Notes on a minibinder against a bacterial pseudouridine synthase domain

An arginine stood out at this site, set in a loop just past an exposed strand, with further basic residues nearby and a helix to one side. It belonged to the target, a bacterial pseudouridine synthase RsuA/RluA-like domain-containing protein.

Target sequence: MTPEILFLDNHLLVVAKPAGMLSQGDSTGDRDVANWAKAFLKREFNKPGNVFVGLVQRLDRPASGVMVLARTSKAASRLTEQFRKRSVEKVYLALVEGKLEGSGRLEDWLFKTHDTETGTRVKRVSSTTSGAKKAVLEWRALATVRGRTLVRVVLETGRPHQVRVQLGGIGHPIVGDLRYAAPVPLGDGHSIALHAAHLALDHPTQKDRRRFTAAPPPAWGEDFARPIEAELRVLAGRE

Starting minibinder, 67 residues: VFNWDDYDPDDNTYAVLVFDDDRRYLLLVTDDPETGKPYVDTYVYDADGNFLSSGRPDTFGEELFEV

Backbone model:
């Protein structure tokens, strides 16, 4: 399972992260995008020296989609500024359990815990809970087929597990997301139907707006193929 | 040992992870409410994730990556 390269120049490496792949290495020693990128760049450009990789954003391990990696400190700095100031555009697609209609805004306070056996878990808590962080997203239902709904999600914040816990919290867990009450796994159980479909940002040196899209994994099946294709075309046309 | 999964920065702080062959650098970029300008705290780890050092560079991020 290898990241798909969407764009490559002197400053940027943009990929589609496969579901189940880590963004960065952890104690498991499992494959991750950052180390893959280092190895790829060394091999592709025959670099004898040190290779720089900047990870300016995260995707949860079971999620898929567009990630930008910085190849220079200039790119890392300038991309970081855009993510901090929320001048990037990030659009997610999700399949959720149940029928979800209309659109809405979810505003919650999230508290993260870590258990050595079960890993990171996030729950919605009171705004007065010490250590709680505000999490905000907007969602829109795009299509419902056989008791599942395709949802477009736009984040204002980027908290760990944010979409998973917020949509699960309104009774519509992401398909395959067993940690947040989905009833059955997706495919082999290492993925959830959460996908970073679109990323728009300003190029760090050329300053023009760049847009990147990626289709969700085949494991999502065919029920939503047409509405997904339609949405990806709309996202790719935004300027 | 560096544990990215347990780290969730405050609202005015953004976390970036930078890798080279020998080191991992956690950069915490914070908007200073008094000046309105960002500053960077850097935490350096070896390739195995063991903490090595920390500091605050004179300028935002770029000098740490280009030297």
């Amino acid at each position: 399972m290898t990241p798909e390269i969407l764009f490559l120049d002197n400053h940027l490496l943009v990929v589609a992260k496969p579901a189940g792949m880590l963004s960065q290495g952890d104690s498991t020693g499992d494959r991750d995008v950052a180390n893959w990128a280092k190895a790829f760049l060394k091999r592709e450009f025959n670099k004898p020296g040190n290779v720089f990789v900047g990870l300016v954003q995260r995707l949860d391990r079971p999620a898929s989609g567009v990630m930008v990696l910085a190849r220079t400190s200039k790119a890392a700095s300038r991309l970081t500024e855009q993510f901090r100031k929320r001048s990037v555009e990030k659009v997610y697609l999700a399949l959720v359990e149940g029928k979800l209609e209309g659109s809405g805004r979810l505003e919650d306070w999230l508290f993260k815990t870590h258990d050595t056996e079960t890993g990171t878990r996030v729950k919605r808590v009171s705004s007065t809970t010490s250590g709680a962080k505000k999490a905000v997203l907007e969602w829109r239902a795009l299509a419902t087929v056989r008791g599942r709904t395709l949802v477009r999600v736009v984040l204002e914040t980027g908290r760990p597990h944010q979409v998973r816990v917020q949509l699960g919290g309104i009774g519509h867990p992401i398909v395959g997301d067993l940690r947040y009450a989905a009833p059955v796994p997706l495919g082999d159980g290492h993925s959830i139907a959460l996908h970073a479909a679109h990323l728009a940002l300003d190029h760090p040196t050329q300053k023009d707006r760049r847009r990147f899209t990626a289709a969700p994994p085949p494991a999502w099946g065919e029920d939503f193929a047409r509405p997904i294709e339609a949405e990806l075309r709309v996202l790719a046309g935004r300027e | 040992v560096f544990n990215w999964d347990d780290y969730d920065p405050d609202d005015n702080t953004y976390a970036v992870l930078v890798f080279d062959d020998d080191r991992r650098y956690l950069l915490l970029v914070t908007d200073d409410p008094e000046t309105g300008k960002p500053y960077v705290d850097t935490y350096v780890y070896d390739a195995d994730g063991n903490f090595l050092s920390s500091g605050r560079p004179d300028t935002f991020g770029e000098e740490l990556f280009e030297v």

All structures and outcomes here were computed, with each verdict resting on a predicted interface score and none on an experiment.

At the start, binder Leu17 and Phe19 paired backbone to backbone with target Leu55 and Val53. Binder Trp4 lay against that arginine, Arg58, while binder Asp8 and Asp11 formed salt bridges with target Arg159. All replacements below were in the binder.

Round 1 tried Asp5Glu + Phe19Leu, which was superior to the start by the score and became the running best. Asp5 had sat near the like charge of target Asp26, whereas the longer Glu5 reached target Leu22 and hydrogen-bonded to the Ser23 backbone, perhaps easing repulsion. Leu19 kept the strand pairing and the contact with target Ala34 but gave up Lys38 and Leu55. Neither replacement was tested alone.

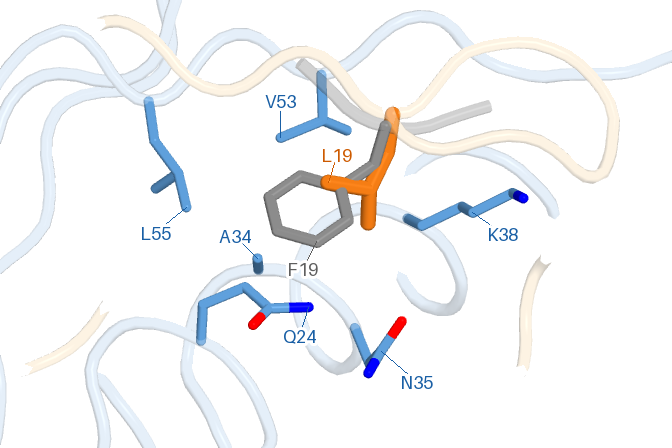
Phe19Leu, with the old side chain gray, the new one orange, and target residues including Ala34, Lys38 and Val53 blue. In every panel, a dashed line is a polar contact in that particular model; the description keeps to bonds found in a majority of the models.

Round 2, Leu17Val + Leu19Gly + Arg24Gln + Leu64Tyr, was far inferior to the running best by the score. The binder could not be placed reliably. Both strand leucines had paired with the target and covered its Gln24, Leu55 and Ala34, so shortening one and making the other a flexible glycine may have loosened the strand.

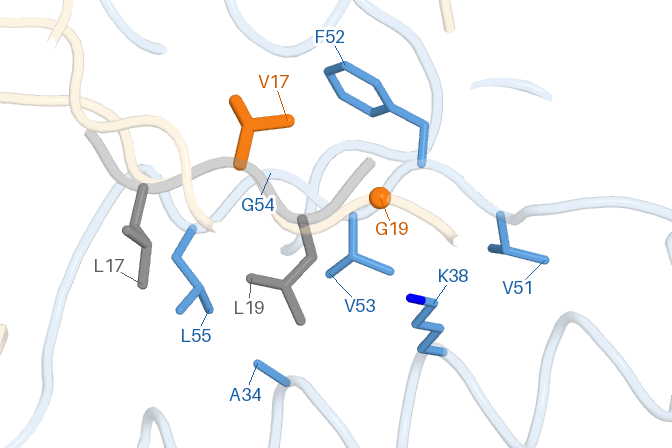
Leu19Gly and Leu17Val overlaid on the earlier pose, near target Ala34, Val53 and Leu55.

In round 3, Tyr7Phe + Tyr14Gln + Val18Ile + Asp20Pro scored as far inferior, with no dependable pose. Tyr14 had rested against target Val56, Thr80, Phe83 and Arg84, a surface glutamine would probably cover poorly. Proline could also have distorted the end of the binder's first strand.

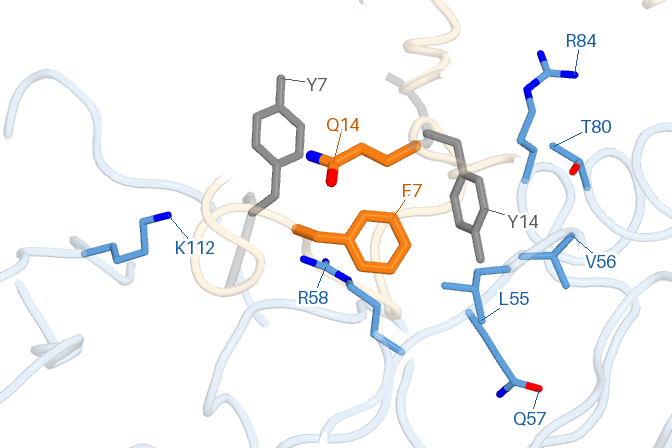
Tyr14Gln and Tyr7Phe overlaid on the earlier pose, with target Val56, Arg58, Thr80 and Arg84.

Round 4 paired Tyr7Phe + Tyr14Phe and was also far inferior by the score. Removing just the hydroxyls left the placement uncertain. Tyr7 had bonded to target Arg58 through its backbone, which phenylalanine retains, but Tyr14 had used its hydroxyl to reach the backbone of target Val56, making that the likelier loss.

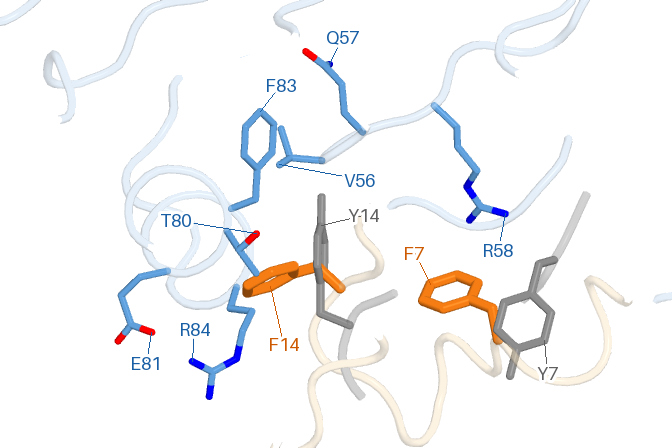
Tyr14Phe and Tyr7Phe on the earlier pose, beside target Val56, Arg58 and Phe83.

Round 5 brought Asp6Glu + Leu17Val + Val18Met + Asp21Asn, inferior by a wide margin. The binder shifted: position 17 lost its pairing with target Leu55, position 18 left target Phe52, and both altered loop residues lost their hydrogen bonds. Even the unchanged binder Trp4 came away from target Arg58. The damage was too widespread to assign to one replacement.

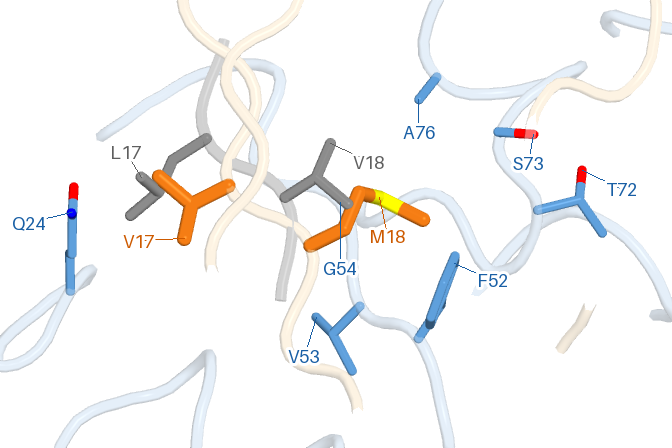
Leu17Val and Val18Met near target Gln24, Phe52 and Val53.

The score put round 6, Asp11Glu + Pro38Glu, far below the running best, and no trustworthy complex emerged. Asp11 had formed a salt bridge with target Arg159, while Pro38 had only grazed target Arg84. Glutamate preserved the charge at 11, so its extra length or the change at 38 may have been responsible.

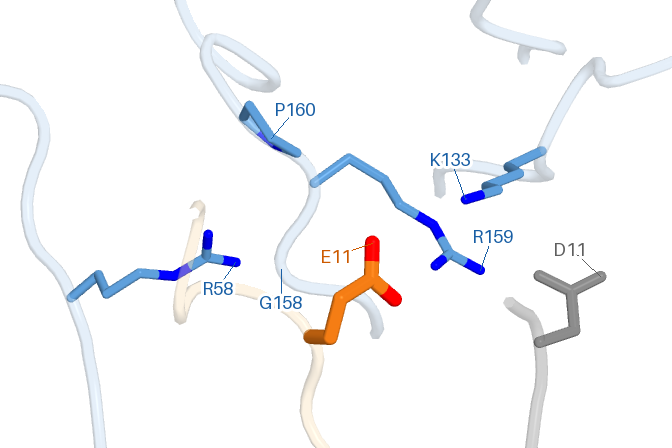
Asp11Glu on the earlier pose, with target Lys133, Arg159 and Pro160.

Round 7, Pro9Glu + Phe60Tyr, proved far inferior by the score. Glu9 gained a salt bridge with target Arg58, but the proline's backbone bond to target Lys133 disappeared, as did binder Asp6's bond to target Thr120. Position 60 stayed marginal. Proline may have held the loop in a shape worth more than the new charge pair.

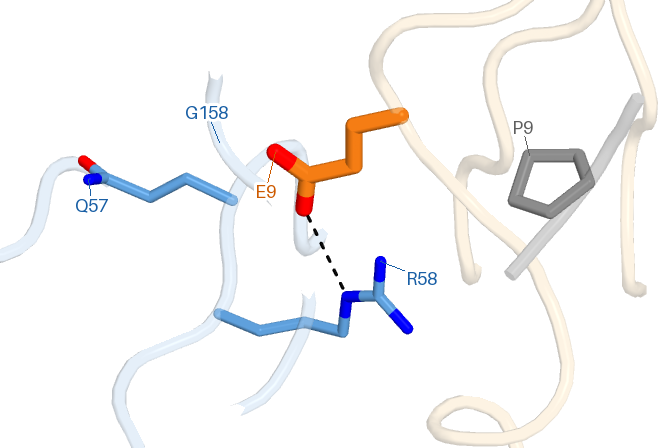
Pro9Glu near target Gln57 and Arg58, with the old binder overlaid on the new pose.

Round 8 combined Leu19Asn + Asp31Glu and came out far inferior, without a settled pose. Leu19 had touched target Ala34 from the paired strand, and Asp31 had bridged to target Arg84. Asparagine is polar and less suited to strands, a plausible cause, though the longer acid could also have mattered.

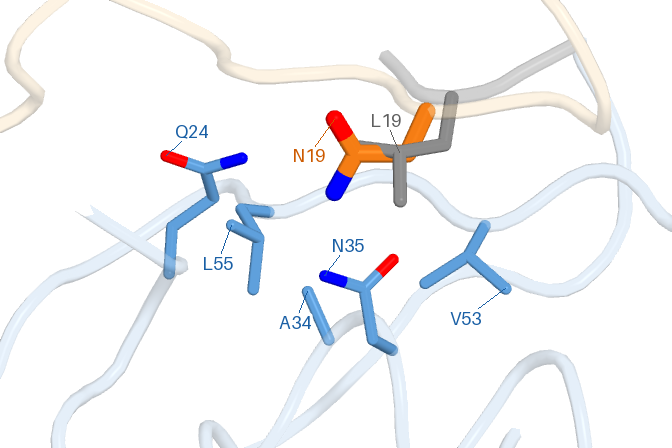
Leu19Asn on the earlier pose, beside target Ala34, Asn35 and Val53.

In round 9, Val18Tyr + Arg24Ser was greatly inferior by the score. Tyr18 reached beyond target Phe52 to Gly54 and Ala76, but the binder moved, and Ser24 lacked the arginine's contact with target Gln24. The ring may have found room only by displacing the binder.

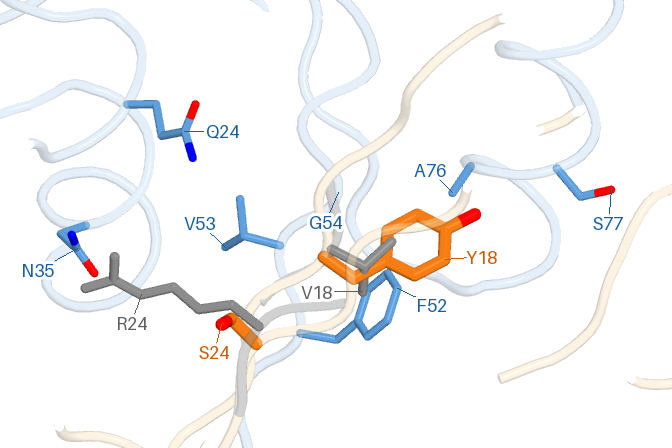
Val18Tyr and Arg24Ser with target Gln24, Phe52, Gly54 and Ala76.

Round 10, Trp4Phe + Asp20Lys + Pro57Asp + Phe60Tyr, was superior by the score, and all four were carried forward. Phe4 stayed on target Gln24 while losing Leu55 and Arg58, Lys20 made only glancing contact, and Asp57 made nothing steady. Tyr60 now hydrogen-bonded to target Ser77 and Glu81, and binder Glu62 gained a salt bridge with target Arg78. Closer engagement of this helix may explain the gain, although Tyr60 had made no such bonds in round 7.

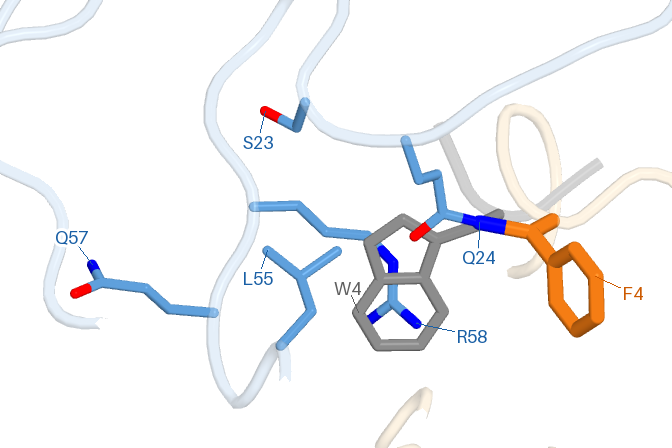
Trp4Phe beside target Gln24, Leu55 and Arg58.

Round 11 tried Asp6Lys + Lys20Ala + Glu62Asp + Phe65Tyr, far inferior to the new running best. In a shifted pose, Lys6 lost the hydrogen bonds to target Lys112, His114 and Thr120. The shorter Asp62 no longer reached target Arg78, and Tyr65 merely brushed a helix on which phenylalanine had lain broadly. Both flanks of the interface seemed to suffer.

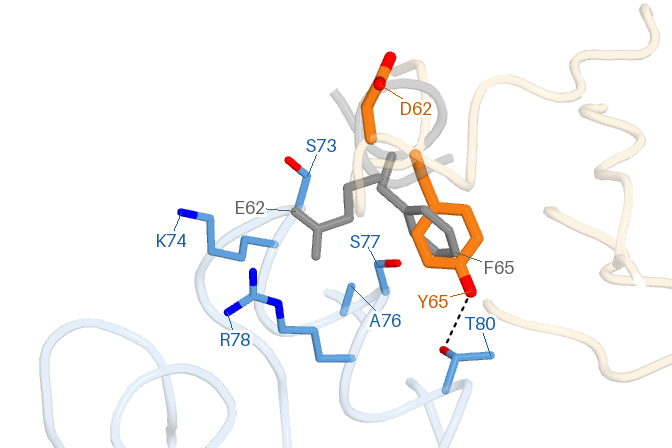
Phe65Tyr and Glu62Asp near target Ser73, Ser77 and Arg78.

In round 12, Glu5Arg + Asp21Val was far inferior by the score and yielded no reliable placement. Glu5 had been near target Asp26, so arginine might have looked attractive, and Asp21 had bonded to target Lys38 through its backbone. These contacts did not explain the result.

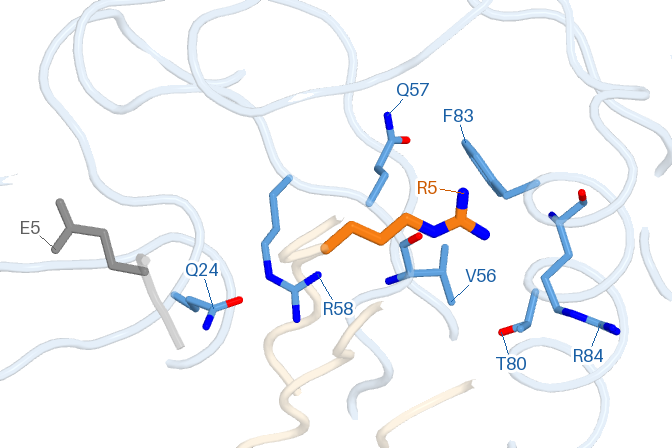
Glu5Arg on the earlier pose, with target Gln24, Gln57 and Arg58.

Round 13, Ala15Asn + Phe65Leu, was about level by the score and was not kept. Asn15 added a hydrogen bond to target Arg58, while Leu65 held target Ala76 and Ser77 but covered less of the helix. Gain and loss may have cancelled.

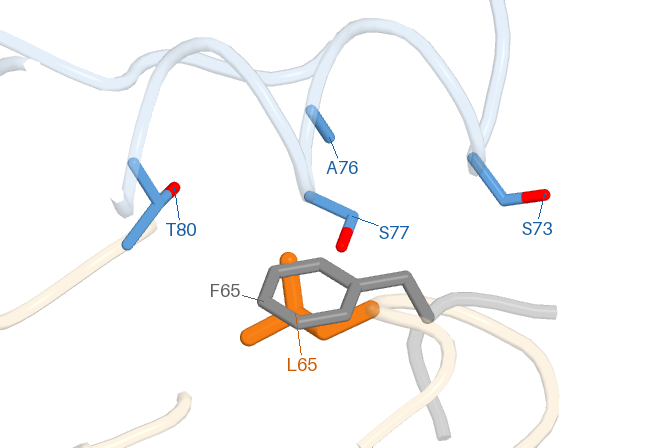
Phe65Leu with target Ser73, Ala76, Ser77 and Thr80.

Round 14 paired Tyr7Phe + Val67Leu, which scored as superior and became the running best. Phe7 made a backbone bond to target Arg58, where Tyr7 had lately only skimmed target Lys112. The larger Leu67 settled against target Phe52 and bonded through its backbone to Ser73, and binder Asp22 gained a salt bridge with target Lys38. Binder Tyr60 lost its bonds to target Ser77. Credit could not be divided, but the tolerance of Phe7 pointed to Tyr14Phe as the problem in round 4.

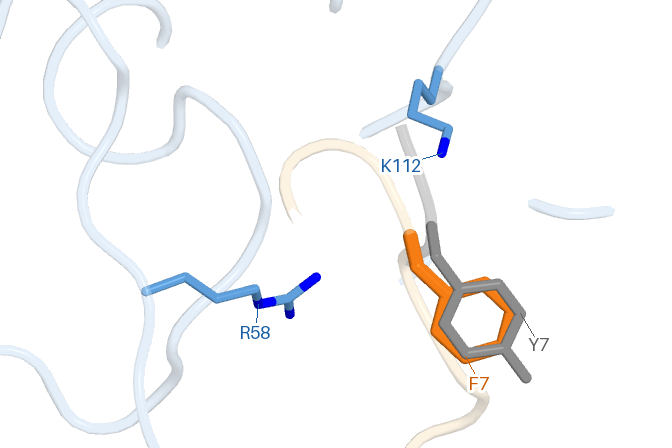
Tyr7Phe near target Arg58 and Lys112.

Round 15, Asn3Gln + Asp11Tyr + Leu17Ile + Leu67Asn, was far inferior by the score, leaving the pose unresolved. It removed an acid facing target Arg159, changed the branching of the side chain on target Leu55, and made a partner of target Phe52 polar. Any of these could have contributed.

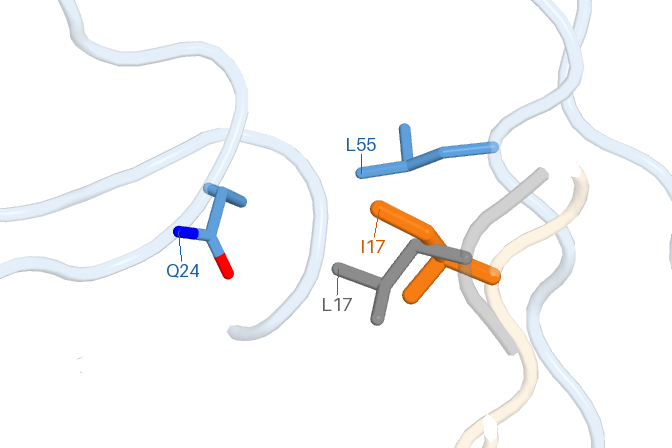
Leu17Ile on the earlier pose, beside target Gln24 and Leu55.

In round 16, Asn3His + Glu5Arg + Asp21Met + Asp22Gln was inferior by a large margin, again with no credible pose. Glu5 had bonded to the backbone of target Ser23 and Arg61, Asp21 to target Asn50, and Asp22 to target Lys38. Stripping these acids probably suited the basic site poorly.

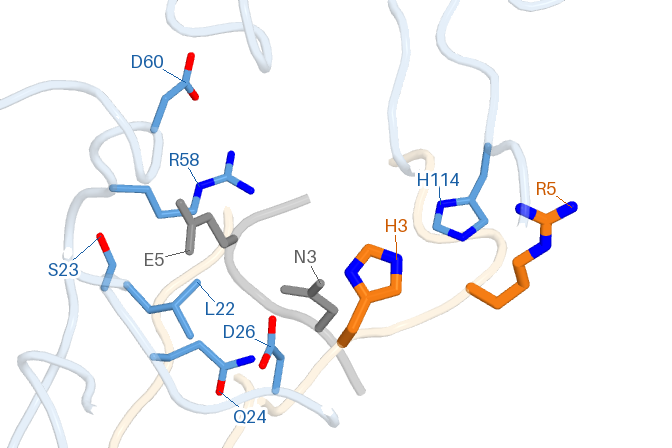
Glu5Arg and Asn3His on the earlier pose, near target Ser23, Asp26 and Arg58.

Round 17 brought Asp11Met + Glu66Tyr, far inferior by the score and not placed with any certainty. Glu66 had hardly met the target, whereas Asp11 had paired with target Arg159, which neutral methionine cannot do. That salt bridge was the more evident suspect.

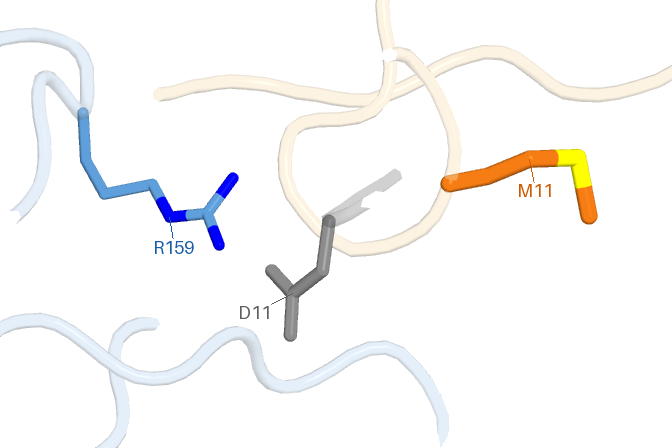
Asp11Met on the earlier pose, with target Arg159.

Round 18, Phe4Ser + Lys20Glu, scored as far inferior. Phe4 had by now lain against target Gln24, Leu55 and Arg58, and the small serine kept only faint contact. Glu20 traded target Phe52 for Asn50, the binder shifted, and its Asp22 lost target Lys38. The ring had probably helped anchor the loop.

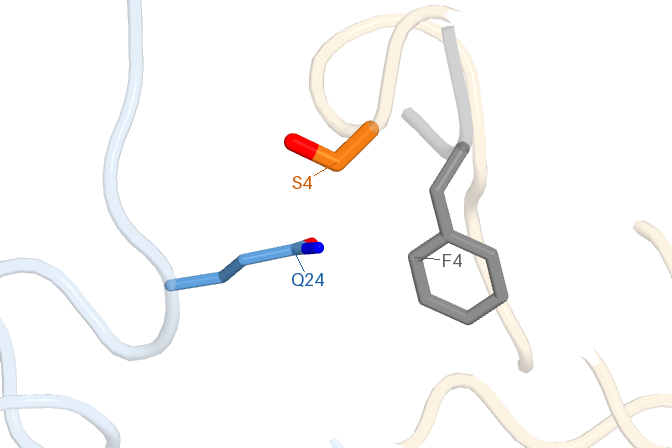
Phe4Ser beside target Gln24, with the old binder overlaid on the new pose.

The best design overall came from round 14 and carried Trp4Phe + Asp5Glu + Tyr7Phe + Phe19Leu + Asp20Lys + Pro57Asp + Phe60Tyr + Val67Leu. It was far superior to the start by the score, with a confidently predicted interface.

Final sequence: VFNFEDFDPDDNTYAVLVLKDDRRYLLLVTDDPETGKPYVDTYVYDADGNFLSSGRDDTYGEELFEL

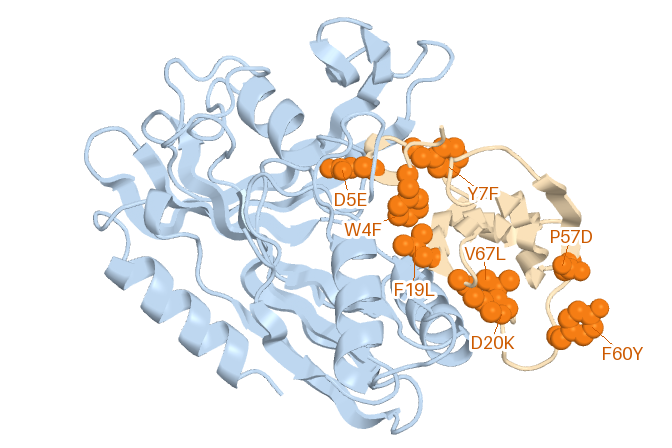
The whole final complex, with the target pale blue, the binder pale orange, and side chains that differ from the start as orange spheres.

The predictions favored a binder strand paired with target Val53 and Leu55, carrying leucines at 17 and 19, a compact valine at 18, and Tyr14 with its hydroxyl on the backbone of target Val56. In the preceding binder loop they favored an aromatic ring at 4 beside target Arg58, proline at 9, Glu5 and Asp6 for hydrogen bonds, and aspartates at 8 and 11 facing target Arg159. Binder Asp22, Asp31 and Glu62 matched target Lys38, Arg84 and Arg78 respectively, while nonpolar side chains at 65 and 67 covered the target's helix and its Phe52. Because replacements always came in groups, each preference remained an inference. The changes to avoid, by the score, were shrinking the strand leucines or making them polar, enlarging position 18, removing the ring at 4 or the hydroxyl at 14, replacing Pro9 or Asp11, and putting positive charge at 5 or 6.